Designing a minibinder against a BON domain-containing protein from Leeia

The target, possibly a single domain of this Leeia protein: MPAPRYLPLLTVLMACTVAAESATDALRLNRFDDPFVQLTQGLDGCPPAEGPLLTLKEANAEAHQRAERGNSCWAAGRCRYSSSFAYDKEIMERVQKAVAADGRFGKTTVWALGQRRWIWLKGCVNSEAEAAALVQLIGSIDDVQAVLNQLTTDPHASPPYRTAD

The starting binder, 73 residues long: GDDRLEELVEKAQKQLQEMLRSEDGDSEDVNVTLSAKRDGGDVFVTITATADPQDIADAIEDIIDEIEDAVED

Modelled complex:
């Protein structure tokens, strides 16, 4: 017996505001100002190394870890800084001076990145022995914990480092 | 001692190689060499890889910390 009653559907259009990422947030920039320098420029045809470029989203995801790296060393009174990343600028100044004073590497093309008391060596050298000599020199520098050797002896092969366009 | 350091380095190298190959699609062309030198209570580490190890940097740091802790004993 009951006739169907039409209840008008009030359609509430919930505007879902998605925060638009600004154009500058999407730019890949050296957002932590990690030291990235070209040490030498004497070998032609070397694929250029990309610097430590991050979007804002990537930088925000990394910021927590950067604050915590080296805290135990500092809390124990063994370190000058509470973050291992705080060493990198002074390390890179020593790296630049040491490589220039040494003089053996003028026929190489090498970039260095400083992060967390590490030196990432990127670029091209003429032999594995030359790479080893550079690694040894960098490893002798105060506060350097590790060297990441990404050098190649073949500038025509795909390099083991990210390249700048 | 030096034998313990060599054992730790060899184990770490295998671990890093597996991690880096996993990041690079299980390519057998990807290799990692790890070496370490003891300097008193500190350890200096060199890593050479045929692919970019940036994505495993946190694992590398944890391994260096393990090696340093082990040689301080």
């Amino acid at each position: 017996m009951p006739a169907p009653r039409y209840l008008p559907l009030l359609t509430v259009l919930m505007a879902c505001t998605v925060a638009a990422e600004s154009a500058t947030d999407a730019l890949r920039l050296n957002r932590f100002d990690d030291p990235f320098v070209q040490l030498t420029q004497g070998l032609d045809g070397c694929p250029p190394a990309e610097g430590p470029l991050l979007t804002l989203k990537e930088a925000n995801a990394e910021a927590h870890q950067r604050a915590e790296r080296g805290n135990s060393c500092w809390a124990a009174g063994r370190c000058r800084y509470s973050s291992s990343f705080a060493y990198d600028k002074e390390i890179m100044e020593r790296v630049q001076k040491a490589v220039a004073a040494d003089g053996r590497f003028g026929k190489t093309t090498v970039w260095a990145l400083g992060q967390r008391r590490w030196i990432w060596l990127k670029g091209c050298v003429n032999s594995e022995a030359e790479a080893a000599a550079l690694v040894q020199l960098i490893g002798s520098i105060d506060d350097v914990q590790a060297v990441l050797n990404q050098l190649t002896t073949d500038p025509h092969a795909s390099p083991p480092y990210r390249t700048a366009d | 001692g030096d034998d313990r350091l060599e054992e730790l380095v060899e184990k770490a190298q295998k671990q890093l190689q597996e991690m880096l190959r996993s990041e690079d699609g299980d390519s057998e062309d990807v290799n990692v060499t790890l070496s370490a030198k003891r300097d008193g209570g500190d350890v200096f580490v060199t890593i050479t890889a045929t692919a970019d190890p940036q994505d495993i940097a946190d694992a590398i740091e944890d391994i260096i910390d393990e090696i340093e802790d082990a040689v301080e004993d």

All structures and binding effects described here were inferred by computation, not observed.

The site combined an exposed strand edge with a neighbouring face bearing the target's Trp118 and Trp120. The binder's second strand paired with the edge along target residues Gln145 to Asn149. The following loop met the target's Gln150, Pro160 and Arg162, and the binder's second helix crossed the tryptophans. Each candidate was made from, and compared with, the best design so far, called the template. Changed residues always belong to the binder.

1. The first candidate had valine in place of Ala49, asparagine in place of Asp52, lysine in place of Asp58 and arginine in place of Ile64. Ala49 had grazed the target, the aspartates had formed salt bridges with its arginines, and Ile64 had rested on its Trp118 and Gln145. The set was predicted to be severely damaging. No reliable complex emerged, perhaps because added positive charge faced an arginine-rich surface.

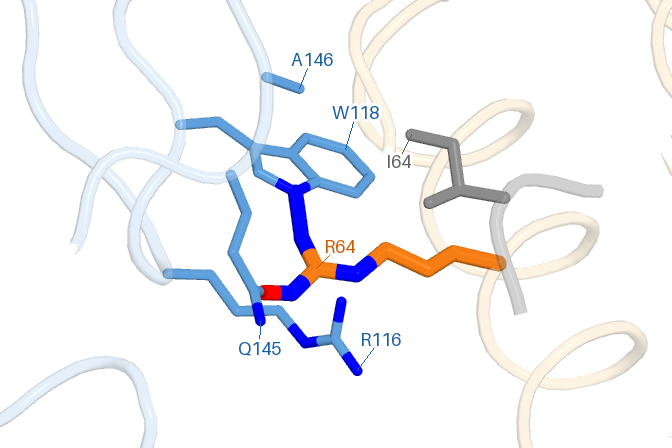
Arginine (orange) in place of Ile64 (gray), with target Arg116, Trp118 and Gln145 in blue. The close-ups each come from a single predicted structure, whose polar contacts are dashed; the discussion ignores those that don't recur across predictions.

2. Next came proline in place of Asp55, glutamine in place of Ile60, aspartate in place of Glu61 and phenylalanine in place of Glu68. The originals had contacted target residues including Arg162, Trp118, Arg69 and Gln145, respectively. Predicted to be highly damaging, the combination left the binder without a convincing placement. Both polar contacts and tryptophan packing may have suffered.

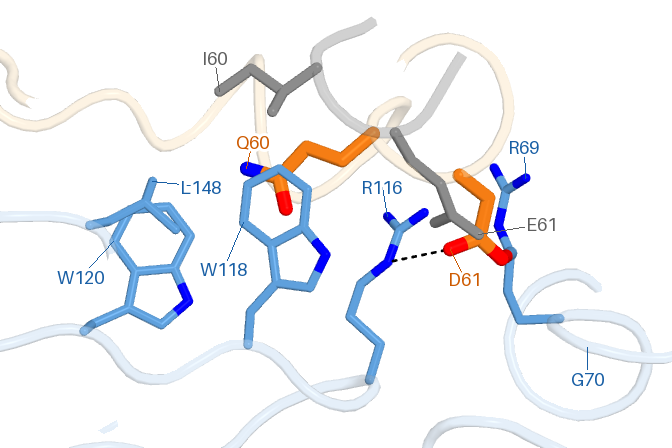
Aspartate in place of Glu61 and glutamine in place of Ile60, near target Arg69, Arg116 and Trp118.

3. Asparagine went in place of Gln54, a loop residue that had hydrogen-bonded to target Gln115 and touched target Trp120. This was predicted to be very damaging. The tryptophan contact survived, but the hydrogen bond vanished, as did the backbone bond from binder Asp52 to target Pro160. The shorter side chain may have shifted the loop.

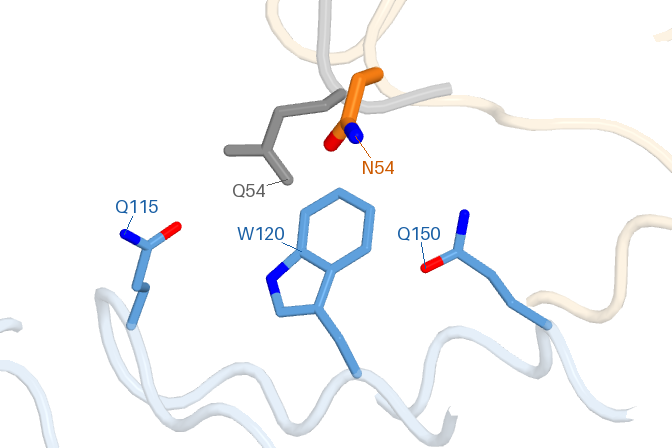
Asparagine in place of Gln54, with target Gln115, Trp120 and Gln150.

4. Phenylalanine in place of Ile64 altered the helix where it met the target's Trp118 and Gln145. The change was predicted to be strongly damaging. No dependable binding arrangement was found, suggesting too little room for a rigid ring.

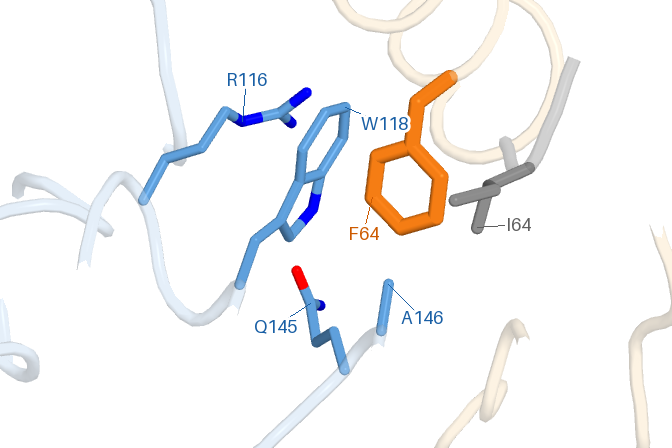
Phenylalanine in place of Ile64, beside target Trp118 and Gln145.

5. This candidate carried methionine in place of Ala57, a helix residue lying against target Trp120. It was predicted to be markedly damaging. Methionine still touched the tryptophan, and binder Ala49 gained a backbone bond to target Asn149, but binder Asp52 lost its links to target Gln150 and Arg162. The long side chain plausibly displaced the loop.

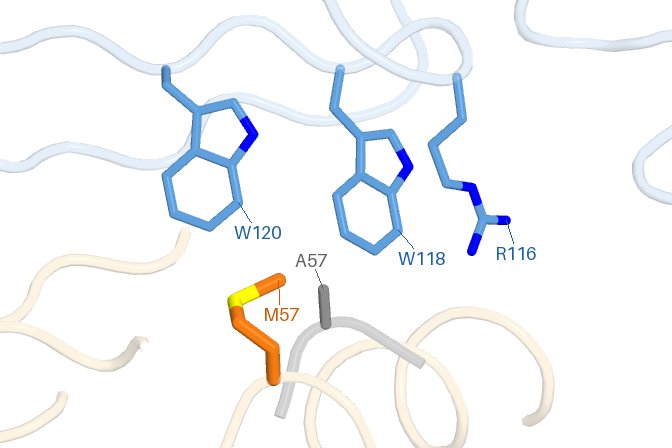
Methionine in place of Ala57, with target Trp118 and Trp120.

6. Threonine was put in place of Val45, whose backbone had paired with the target's Gln145 and Val147. Though similar in shape, it was predicted to be severely damaging. The pairing persisted and binder Ala49 gained a backbone bond, so the contacts did not explain the result.

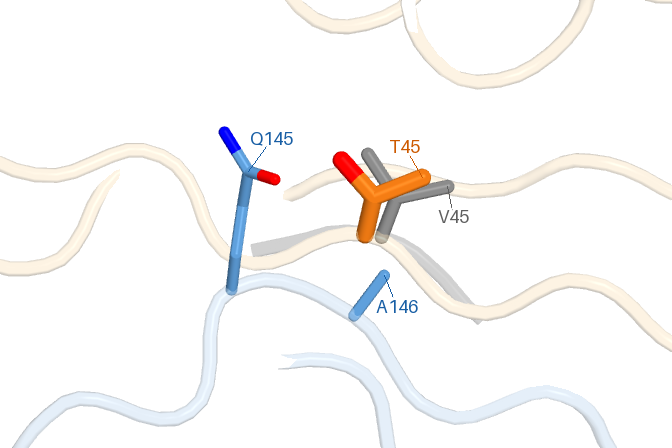
Threonine in place of Val45, next to target Gln145 and Ala146.

7. Glutamate in place of Phe44 changed a strand residue that had covered the target's Gly139 and Gln145 to Val147. The effect was predicted to be highly damaging, and the binder could not be placed reliably. A charged group was probably ill suited to this close-packed patch.

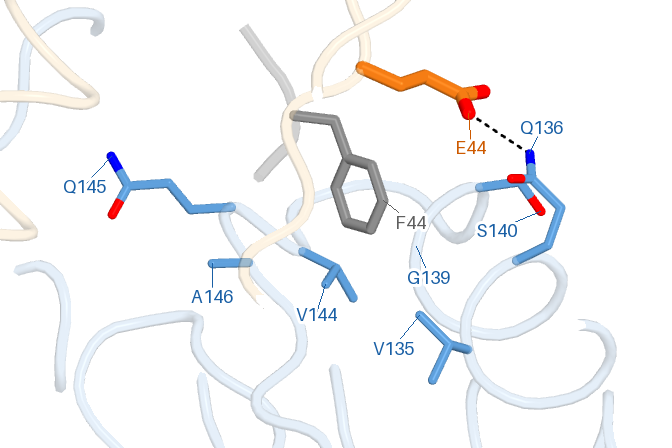
Glutamate in place of Phe44, among target Gly139, Val144, Gln145 and Ala146.

8. Tyrosine in place of Val43 and methionine in place of Ala51 came with lysine in place of Glu61 and glutamate in place of Asp65. Only Glu61 had been well engaged, touching target Trp118 and forming salt bridges with target Arg69 and Arg116. Together they were predicted to be very damaging, giving no credible complex. Repulsion between lysine and the arginines was a possible cause, though not an isolated one.

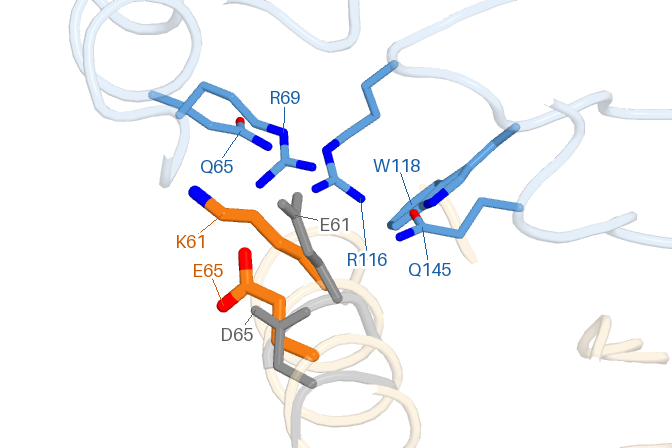
Lysine in place of Glu61 and glutamate in place of Asp65, near target Arg69, Arg116 and Trp118.

9. Another candidate combined proline in place of Ile47, valine in place of Ala49, glutamate in place of Asp62 and tryptophan in place of Ile64. Ile47 had paired with target Val147 and Asn149, Ala49 had made scant contact, Asp62 had met target Arg69, and Ile64 target Trp118. The set was predicted to be severely damaging. Docking became uncertain, perhaps because proline lacks the amide hydrogen for strand pairing, or because tryptophan crowded the helix contact.

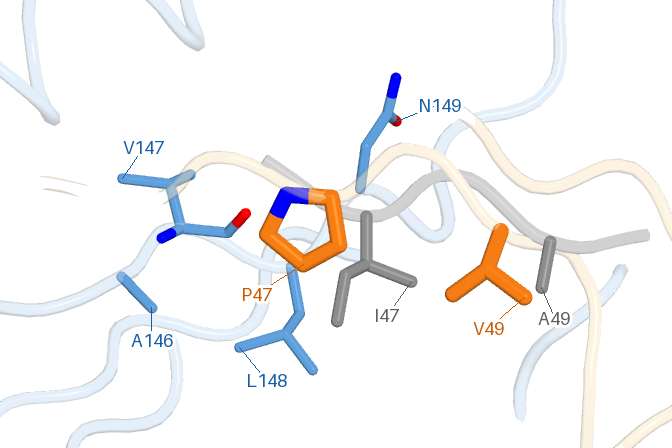
Proline in place of Ile47 and valine in place of Ala49, along target Ala146 to Asn149.

10. Valine in place of Ile64 shortened the side chain touching target Trp118 and Gln145. This was predicted to be strongly damaging. Valine reached only Gln145, and binder Phe44 also lost some packing. With phenylalanine also disfavored, position 64 appeared to need a closely matched size.

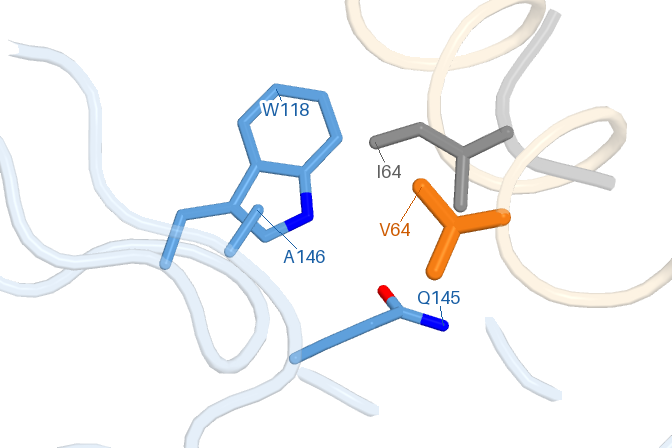
Valine in place of Ile64, with target Trp118, Gln145 and Ala146.

11. Histidine stood in place of Thr48, a strand residue that had touched and hydrogen-bonded to target Asn149. It was predicted to be very damaging. Contact remained without the bond, presumably because the ring could not reproduce the hydroxyl's geometry.

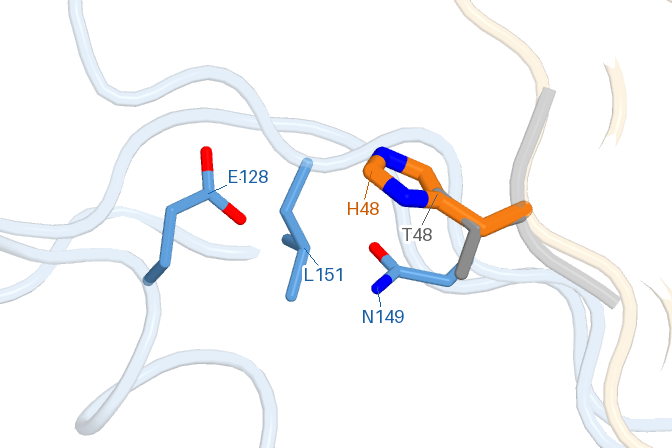
Histidine in place of Thr48, near target Glu128, Asn149 and Leu151.

12. Phenylalanine in place of Ala57 enlarged the helix residue facing target Trp120. Predicted to be highly damaging, it yielded no trustworthy complex. As with methionine, the likely problem was excess bulk.

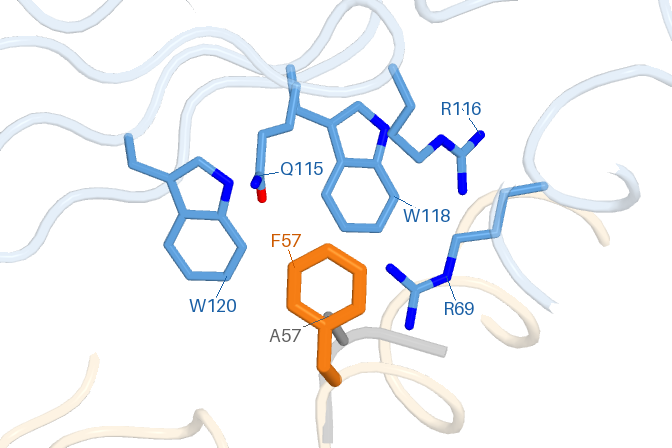
Phenylalanine in place of Ala57, with target Arg116, Trp118 and Trp120.

13. Leucine went in place of Pro53, a loop residue resting on target Trp120 and Gln150. The change was predicted to be advantageous, and this candidate became the template. Leucine kept those contacts, reached target Leu148 and hydrogen-bonded through its backbone to Gln150. The backbones of binder Ala49 and Ala51 gained bonds to target Asn149 and Gln150, respectively, while binder Asp52 lost its bond to Gln150. Replacing proline freed an amide hydrogen and extended the nonpolar surface, which probably seated the loop better.

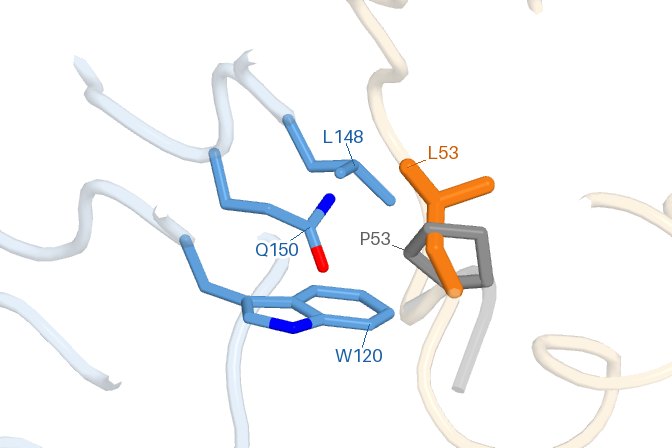
Leucine in place of Pro53, with target Trp120, Leu148 and Gln150.

14. The Leu53 template received tyrosine in place of Ile47, valine in place of Thr50, valine in place of Ala57 and glutamate in place of Asp62. The originals had, in order, paired with the target strand, brushed target Pro160, touched target Trp120 and formed a salt bridge with target Arg69. The combination was predicted to be severely damaging, with no well-defined complex. Tyrosine may have crowded the strand, but its effect could not be separated.

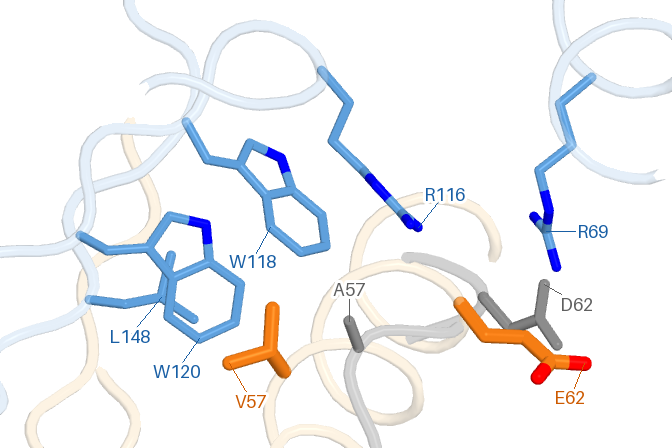
Glutamate in place of Asp62 and valine in place of Ala57, overlaid on the template's pose near target Arg69, Trp118 and Trp120.

15. Lysine in place of Asp39 accompanied isoleucine in place of Phe44, valine in place of Ala57 and glutamine in place of Glu61. Asp39 had lacked a steady partner, Phe44 had covered the patch around target Gly139, Ala57 had touched target Trp120, and Glu61 had engaged target Arg69, Arg116 and Trp118. The set was predicted to be advantageous and was carried forward whole.

Lys39 hydrogen-bonded to the backbone of target Gly139, Ile141 and Val144, plausibly capping a helix end, where exposed carbonyls suit a positive charge. Ile44 kept most of the old packing, Val57 touched both target tryptophans, and Gln61 retained target Trp118. Salt bridges to target Arg116 and from position 61 to target Arg69 disappeared, while binder Asp42 gained one to target Arg117. No single change could be credited.

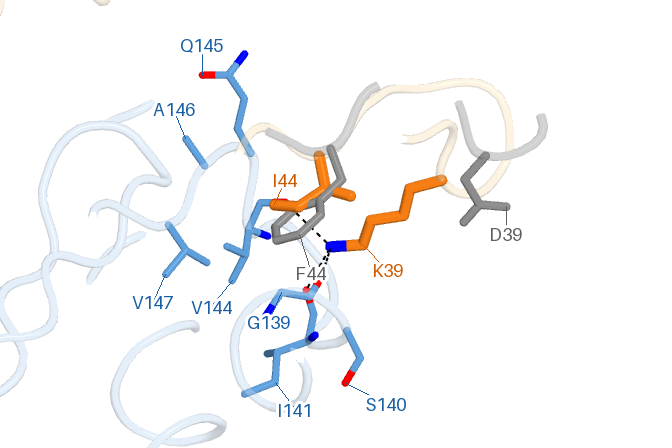
Isoleucine in place of Phe44 and lysine in place of Asp39, near target Gly139, Ile141 and Val144.

16. This candidate had isoleucine in place of Thr46, arginine in place of Ala49, tyrosine in place of Asp52 and leucine in place of Ile60. Their target partners had been Val135 for Thr46, Asn149 and Gln150 for Ala49, Pro160 and Arg162 for Asp52, and Trp118 for Ile60. The changes were predicted to be very damaging. Ile46 and Leu60 kept their partners, and Tyr52 lay against target Tyr161 and Arg162. However, the backbone bonds at positions 49 and 52 and the latter's salt bridge were gone, suggesting a loosened strand end and loop.

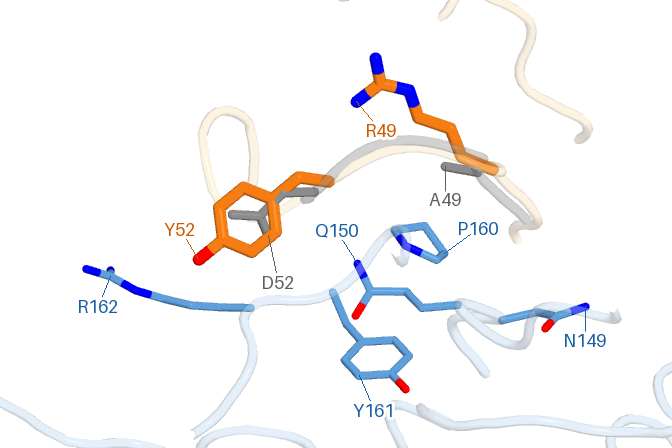
Tyrosine in place of Asp52 and arginine in place of Ala49, with target Asn149, Pro160, Tyr161 and Arg162.

17. Proline was put in place of Ala49, whose backbone had bonded to target Asn149 and Gln150. It was predicted to be strongly damaging. Those bonds disappeared, along with hydrogen bonds from binder Thr48 and Ala51. Proline's ring and missing amide hydrogen probably ended the strand pairing early.

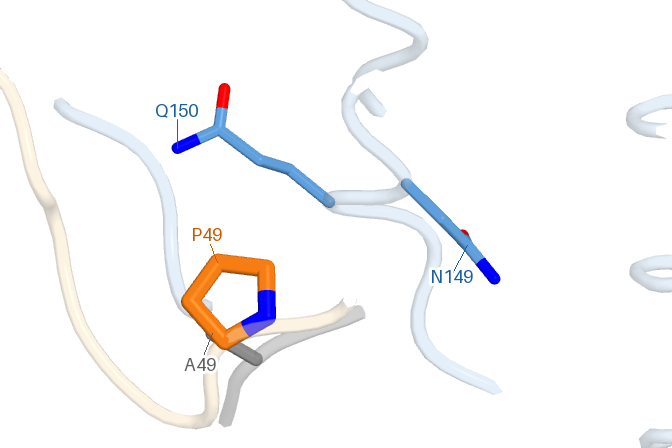
Proline in place of Ala49, beside target Asn149 and Gln150.

The best design was candidate 15, carrying Lys39, Ile44, Leu53, Val57 and Gln61. Together these were predicted to be highly advantageous over the start, with a confidently modelled interface.

Its sequence: GDDRLEELVEKAQKQLQEMLRSEDGDSEDVNVTLSAKRKGGDVIVTITATADLQDIVDAIQDIIDEIEDAVED

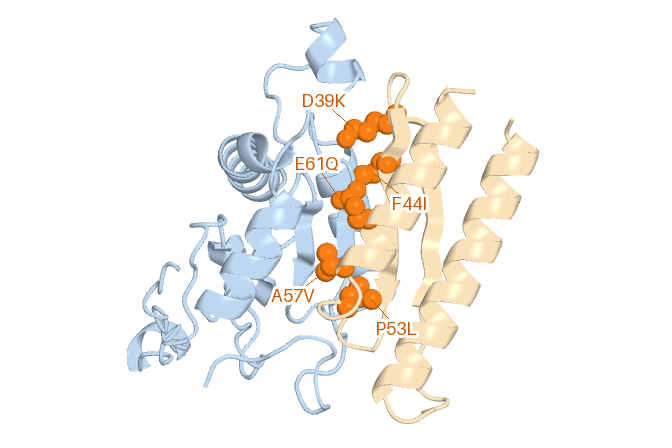
The final complex, with the target pale blue, the binder pale orange and side chains differing from the start as orange spheres.

The predictions favored a binder whose backbone pairs with the target's strand edge through Val45, Ile47 and Ala49, flanked by a nonpolar side chain at 44 and a hydrogen-bonding threonine at 48. In the loop they favored aspartate at 52 facing target Arg162, leucine at 53 reaching target Leu148, and glutamine at 54. Over the target's tryptophans, they preferred alanine or valine at 57 and isoleucine at 64, with Ile60 retained alongside. Lysine at 39 offered an extra anchor, although it was tested only with other changes.

They disfavored proline in the pairing strand, threonine at 45, negative charge at 44, bulk at 57, and either a larger or a smaller side chain at 64. Less certainly, they also argued against positive charge facing the target's arginines.